The target is a BIG2 domain-containing protein from Providencia.

Target sequence: MPVSELTIDKPIATGVVGEVILLNLTLTPANASNQNATWKSSDTAKATVNTAGKVTLKAAGKVTITATVDDVTVNSVITINEKANNG

Starting antibody Fv, numbered sequentially along each chain: VH: EVQLVQSGAEVKKPGSSVKVSCKASGYTFTDSSMHWVRQAPGQGLEWIGEIIIAKGTINYNQKFKDRATLTVDKSTSTAYMELSSLRSEDTAVYYCARDDLYLPGNDYFDIWGQGTLVTVSS VL: DIQMTQSPSSVSASVGDRVTITCKASQGIDDELAWYQQKPGKSPKLLIYAAGNLYSGVPSRFSDSGSGTDFTLTISSLQPEDFATYFCQQTDTAPLTFGGGTKVEIK

Predicted complex (target, then binder):
């Protein structure tokens, strides 16, 4: 049974270099047979994402994280700030 | 103390199934994913898959997706891996390993179970 | 799938020697690499994560270098307790894959 709808808990997020953001997906139907999400980062120098949707923030800037299940996609646009004490 | 304690060694016949348990203690079980990795005698490590504990979402290595089943029981903080249609090639030590979803870095495993030897012989 | 090619498969060295182990990914993995030590009959132990990050309690004689596809693990002065097999692991893309291992033998 293919996924017909995919949602993400943080379609927009903000964080600081060195932090982790966990992105959670909700699939429709909830009993869809596909178990695997594919995750991509638009710029891995700024943020990486693992198979669980764990985003590690590496450098300041803006990055888009994309999740795909059964050719249905969602995005999270993340703004990454430098750590405090940049002075 | 953070621990992963696995069930004991098993001897199985070809065509049967095995279910290995992995009980977690000393940390918040639902803040992690549980990975399963096997090691055939004298060989390297092979990833079977992961279950994201809070959601129950599973990522399988496609090699195992038709034979492996990953489950959790949150009430006992226990993860399970079942492998069906066993063959002699499935003889290996099976490990559970955690990834903390709130620490930086992808899928490195700081805590491993002690391993469960599964022997498949005629 | 990303193949992880590890070399050498084994090395014999004396206490105090510098030992270098290489790991090559079949495609770019940025810094998404971990190194493990495994002693006979034991589960793997994490040494280094996200390339360059020494895990807590691991001696400073262990270090790594590299990014992209080519990575090295260095033991700057080999100790008797370093007799073990070492594995690299890419953490970039599922399926997660490991190098074939390098057995370090103390002369």
């Amino acid at each position: 049974m293919p996924v017909s709808e995919l949602t993400i808990d943080k379609p927009i997020a903000t964080g600081v270099v060195g932090e982790v953001i966990l992105l959670n997906l909700t699939l429709t139907p909830a009993n869809a047979s596909n178990q695997n999400a594919t995750w991509k980062s638009s710029d891995t120098a700024k943020a990486t994402v693992n198979t669980a949707g764990k985003v590690t923030l590496k450098a300041a800037g803006k990055v888009t994280i994309t999740a795909t299940v059964d050719d249905v996609t969602v995005n999270s646009v993340i703004t990454i700030n430098e750590k405090a004490n940049n002075g | 103390e953070v621990q992963l304690v696995q069930s004991g060694a098993e001897v199985k016949k070809p065509g049967s199934s095995v279910k290995v348990s992995c009980k977690a203690s000393g940390y918040t079980f639902t803040d992690s994913s549980m990975h399963w990795v096997r090691q055939a005698p004298g060989q390297g490590l092979e990833w079977i898959g992961e279950i994201i504990i809070a959601k129950g979402t599973i990522n399988y290595n496609q090699k195992f997706k038709d034979r492996a089943t990953l489950t959790v029981d949150k009430s006992t903080s226990t993860a399970y891996m079942e492998l069906s249609s066993l063959r002699s090639e499935d003889t290996a030590v099976y490990y559970c390993a955690r990834d903390d979803l709130y620490l930086p870095g992808n899928d490195y495993f700081d805590i491993w179970g002690q391993g469960t030897l599964v022997t498949v012989s005629s | 799938d990303i193949q992880m090619t590890q070399s050498p498969s084994s090395v014999s060295a004396s206490v105090g020697d510098r030992v270098t182990i290489t790991c090559k990914a079949s495609q770019g993995i940025d810094d998404e690499l971990a190194w493990y030590q495994q002693k006979p009959g034991k589960s793997p132990k994490l040494l280094i994560y996200a390339a360059g990050n020494l895990y807590s309690g691991v001696p400073s004689r262990f270090s790594d270098s590299g990014s992209g596809t080519d990575f090295t693990l260095t033991i700057s002065s080999l100790q008797p307790e370093d007799f073990a097999t070492y594995f690299c692991q890419q953490t970039d893309t599922a399926p997660l894959t490991f190098g074939g291992g390098t057995k370090v033998e103390i002369k």

All structures and binding effects described here come from computation, not experiment.

Would VH Y102F strengthen the binder's predicted grip on the target?

Result: No, it weakens the predicted grip. In CDR-H3, VH Tyr102 rests against target Leu22. Phenylalanine keeps the ring and drops only the hydroxyl, yet the variant cannot be placed reliably on the target. The original contact does not explain this loss.

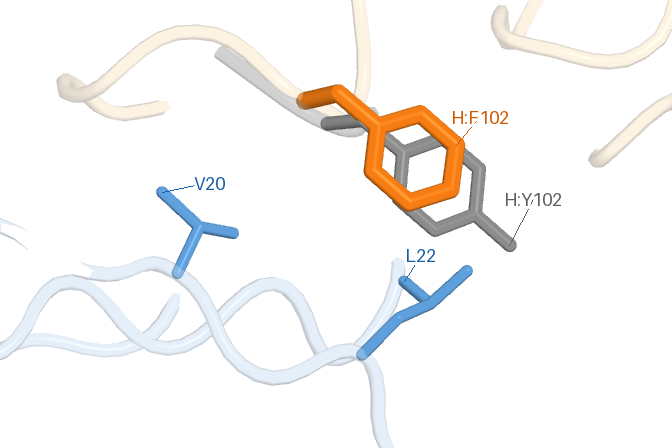
VH Y102F beside target Val20 and Leu22, with the old side chain gray, the new one orange and target residues blue. These views use one predicted model apiece and draw its polar contacts as dashes; only those that persist from model to model count as bonds in the text.

Is VH G105W bad news for predicted binding?

Result: Yes, predicted binding suffers. The backbone of VH Gly105 in CDR-H3 hydrogen-bonds to target Lys54 and Thr56. With tryptophan, the structure of the complex is uncertain; a bulky side chain may prevent that close backbone approach.

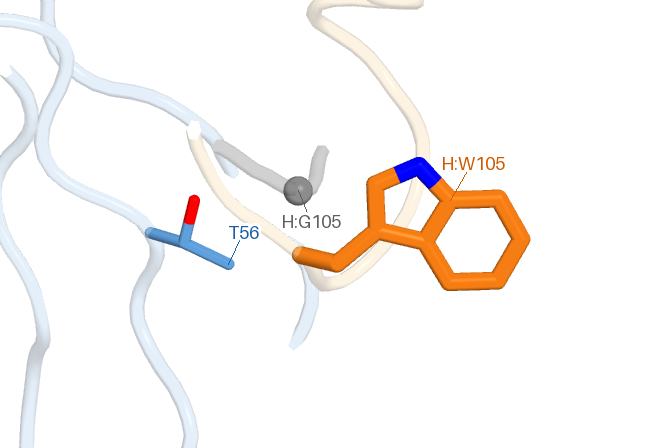
VH G105W, shown with target Thr56.

How would VH D107L change the binder's modelled engagement with the target?

Result: It weakens modelled engagement. VH Asp107 in CDR-H3 lies against target Asn50 and hydrogen-bonds to it. Leucine is similar in size, but its side chain cannot form that bond, which may be why no dependable binding arrangement emerges.

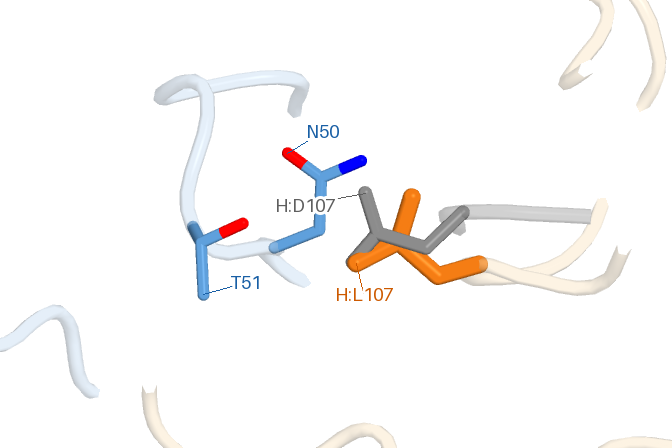
VH D107L near target Asn50 and Thr51.

How does VL A94V rate as a change to predicted binding?

Result: Harmful, according to the prediction. VL Ala94 in CDR-L3 only grazes target Thr51, and with valine the binder's position is unclear. There may be little room here for a larger side chain.

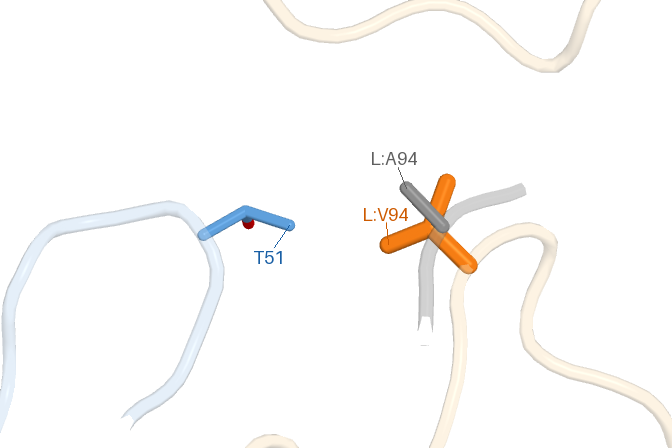
VL A94V next to target Thr51.

In the computational model, does VH T57Q tighten or loosen the complex?

Result: It tightens the modelled complex greatly. VH Thr57 in CDR-H2 hardly reaches target Gln35, whereas glutamine hydrogen-bonds to that residue's backbone. The longer side chain probably carries its amide across a gap that threonine cannot span. This design becomes the current lead.

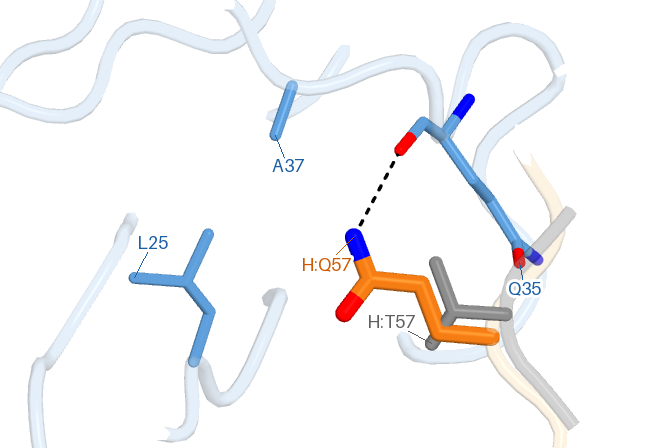
VH T57Q with target Leu25, Gln35 and Ala37.

Is the VH L103G design predicted to be a stronger binder than the current lead, or a weaker one?

Result: A much weaker one, by prediction. VH Leu103 in CDR-H3 hydrogen-bonds to target Lys54 through its backbone. Glycine could in principle do the same, but the variant has no reliable docked structure. Its added flexibility may unsettle the loop shape that presents the bond.

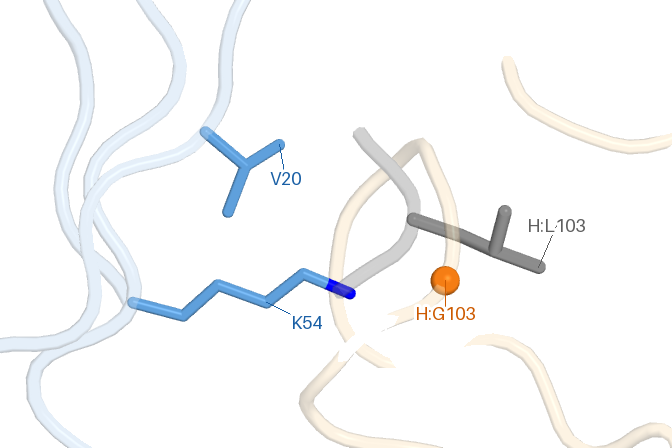
VH L103G beside target Val20 and Lys54.

Would VH Q57I give the binder a firmer computed hold on the target?

Result: No, the computed hold weakens. Isoleucine nestles against target Leu27 but gives up the hydrogen bond from VH Gln57 to the backbone of target Gln35. Elsewhere, VH Asp107 loses the bonds it makes in the current lead to the side chain and backbone of target Thr51. The new nonpolar contact apparently cannot repay these polar losses.

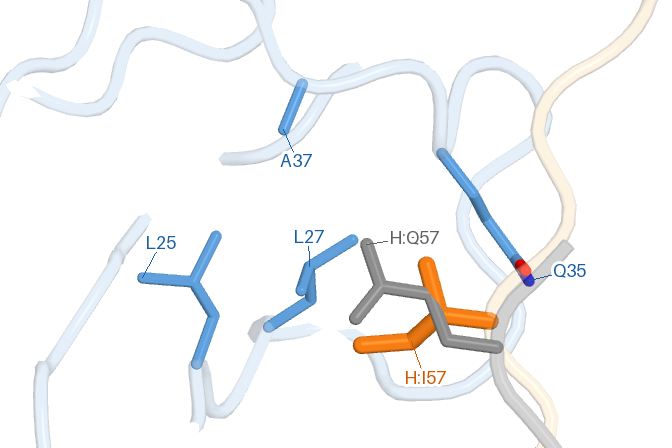
VH Q57I among target Leu25, Leu27, Gln35 and Ala37.

Does VH D107Q spell trouble for predicted binding?

Result: Yes, predicted binding falls sharply. In the current lead, VH Asp107 sits against target Asn50 and Thr51, hydrogen-bonding to both side chains and to the latter's backbone. Glutamine retains only the packing against Asn50 and the side-chain bond to Thr51. Neighbouring VH Asn106 also loses its bond to the backbone of target Val49. As leucine fared poorly too, the site seems to suit a short carboxylate.

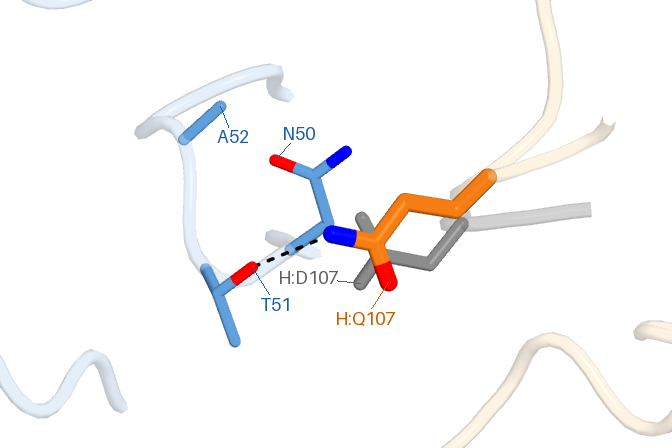
VH D107Q with target Asn50, Thr51 and Ala52.

What would VH H35D do to modelled engagement with the target?

Result: It greatly weakens modelled engagement. VH His35 in CDR-H1 makes only glancing contact with target Thr51, and the aspartate variant yields no trustworthy complex. So light a contact does not explain the drop, though histidine may help support the nearby binding loops.

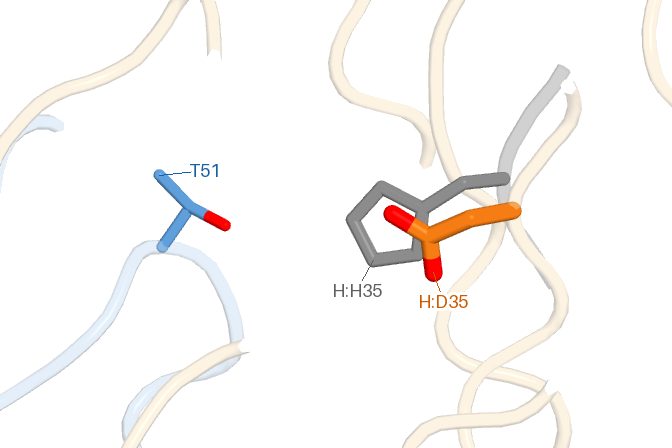
VH H35D near target Thr51.

How should VL A94W be rated for its effect on computed binding?

Result: Very harmful to computed binding. Where VL Ala94 just brushes target Thr51, tryptophan leaves the binder without a convincing placement. Both larger residues tried here do worse than alanine, which suggests that space is limited.

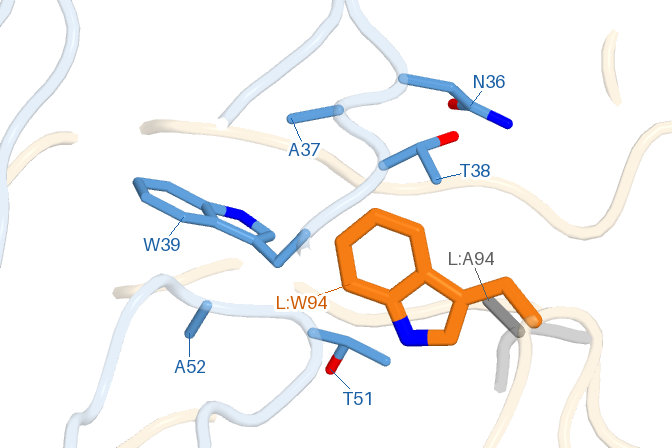
VL A94W laid onto the earlier design's pose, with target Asn36, Ala37, Thr38, Trp39, Thr51 and Ala52.

Does VH N106D make the modelled complex tighter or looser?

Result: The modelled complex tightens. VH Asn106 in CDR-H3 hydrogen-bonds to the backbone of target Val49 and leans on target Asn50. Aspartate trades these contacts for a hydrogen bond to target Thr48, while VH Lys55 stops packing against target Asn24. A carboxylate is a good acceptor for a threonine hydroxyl, which may outweigh the losses. The current lead now carries VH T57Q/N106D.

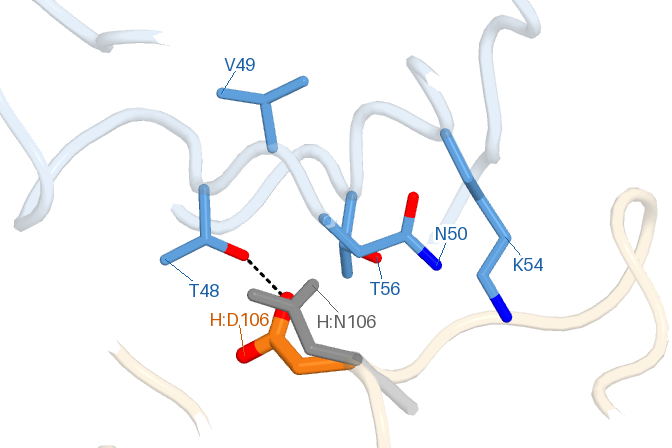
VH N106D among target Thr48, Val49, Asn50, Lys54 and Thr56.

Which better describes the VH K55W design: a stronger predicted binder than the current lead, or a weaker one?

Result: A far weaker predicted binder. VH Lys55 in CDR-H2 hydrogen-bonds to the backbone of target Leu25. Tryptophan instead lies against target Asn24 and hydrogen-bonds to it. New packing also appears between VH Asn59 and target Asn36, and between VH Leu101 and target Lys54. These gains make the outcome hard to explain from contacts; a flexible, charged side chain may simply suit this target strand better than a bulky ring.

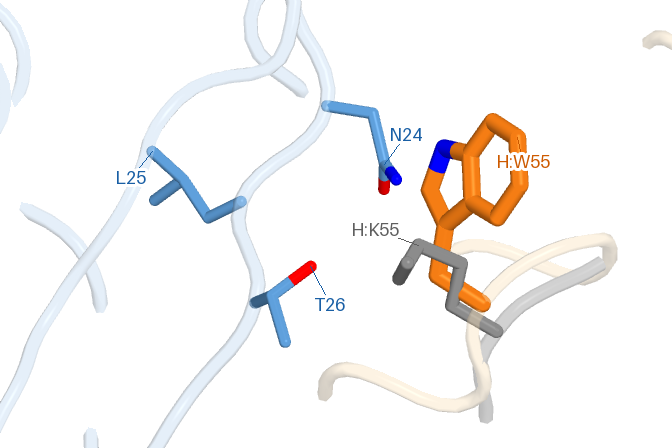
VH K55W beside target Asn24, Leu25 and Thr26.

Would VH L103G strengthen the predicted grip now that the current lead carries VH Asp106?

Result: No, the predicted grip is again far weaker. VH Leu103 still makes its backbone hydrogen bond to target Lys54, and glycine once more leaves the binding geometry unresolved. The same outcome in both backgrounds supports the idea that leucine helps shape the loop.

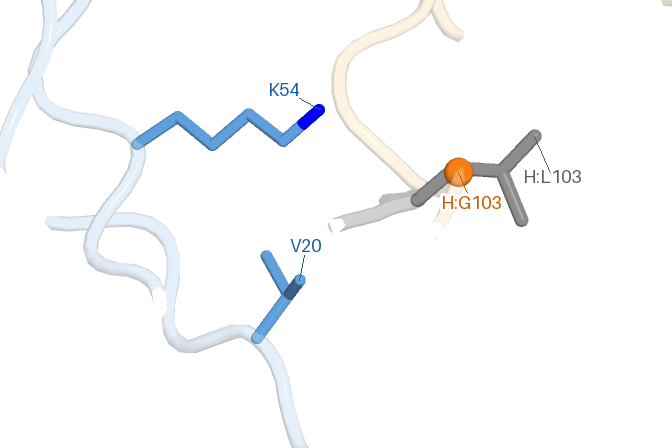
VH L103G, shown with target Val20 and Lys54.

Is VH D99N bad news for computed binding?

Result: No, good news: computed binding rises. VH Asp99 in CDR-H3 hydrogen-bonds to target Asn50 and forms a salt bridge with target Lys54; asparagine hydrogen-bonds to both. VH Asp106 gains packing against target Asn50 and a bond from its own backbone to target Lys54, and VH Asn59 settles against target Asn36. Removing a charge from this aspartate-rich loop may ease internal repulsion and let it seat better. The mutation joins the current lead.

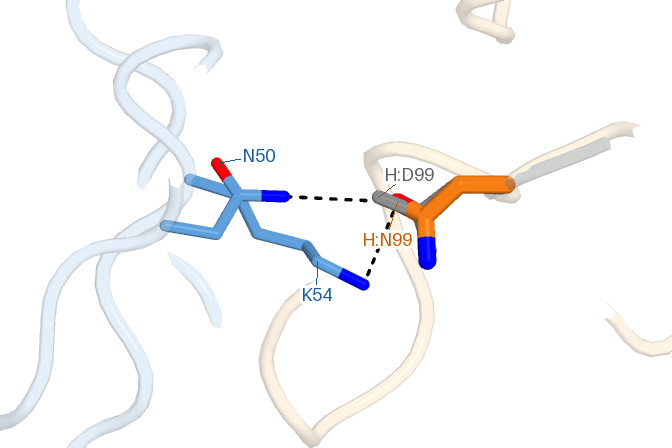
VH D99N with target Asn50 and Lys54.

How would VH I58V alter predicted engagement with the target?

Result: It leaves predicted engagement about the same. VH Ile58 in CDR-H2 rests on target Asn34, while the smaller valine rests on target Gln35. One packing contact seems to stand in for the other, and the current lead keeps isoleucine.

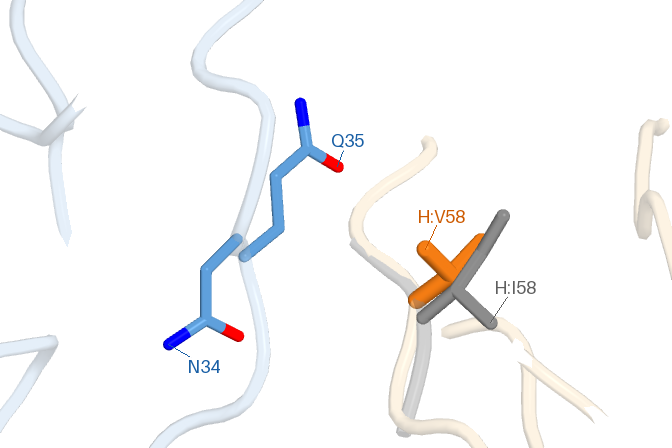
VH I58V next to target Asn34 and Gln35.

The best design overall carries VH T57Q/D99N/N106D with VL unchanged. It is predicted to bind far better than the starting design, and its interface is modelled with confidence.

Final sequence: VH: EVQLVQSGAEVKKPGSSVKVSCKASGYTFTDSSMHWVRQAPGQGLEWIGEIIIAKGQINYNQKFKDRATLTVDKSTSTAYMELSSLRSEDTAVYYCARNDLYLPGDDYFDIWGQGTLVTVSS VL: DIQMTQSPSSVSASVGDRVTITCKASQGIDDELAWYQQKPGKSPKLLIYAAGNLYSGVPSRFSDSGSGTDFTLTISSLQPEDFATYFCQQTDTAPLTFGGGTKVEIK

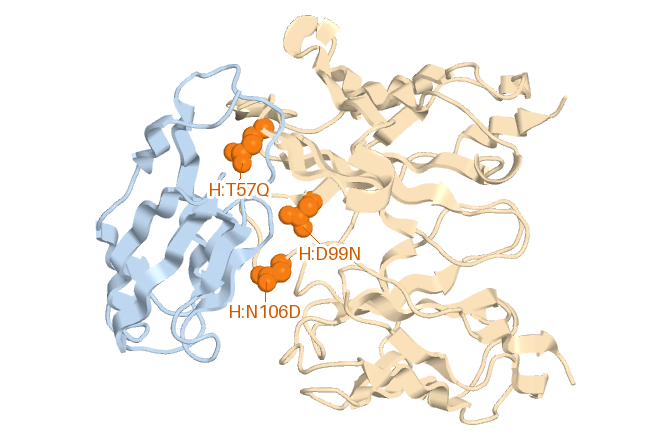
The whole final complex, with the target pale blue, the binder pale orange and the side chains changed by VH T57Q/D99N/N106D as orange spheres.

For this target, the predictions favor a largely polar interface centred on CDR-H3. Short hydrogen-bonding side chains suit target Thr48, Asn50, Thr51 and Lys54: a neutral amide at VH Asn99, and carboxylates at VH Asp106 and Asp107. The loop's backbone also bonds to target Lys54 and Thr56, and the predictions favor keeping VH Leu103 and Gly105 there. Alongside, VH Leu101, Tyr102 and Pro104 cover the nonpolar target residues Leu22 and Val20.

In and around CDR-H2, VH Glu50, Asn59 and Tyr60 add hydrogen bonds, while VH Ile52 and Ile58 add packing, with valine tolerated at the latter. Glutamine is favored at VH position 57 and lysine at VH position 55, although their earlier bonds to the target backbone are not evident in the final model. In CDR-L1, acidic VL Asp30 and Asp31 meet target Thr44 and Lys58, respectively.

The predictions argue against added bulk at VL Ala94, VH Gly105 or VH Lys55, glycine at VH Leu103, aspartate at VH His35, removing the hydroxyl of VH Tyr102, and trading the polar side chains of VH Gln57 or Asp107 for nonpolar ones.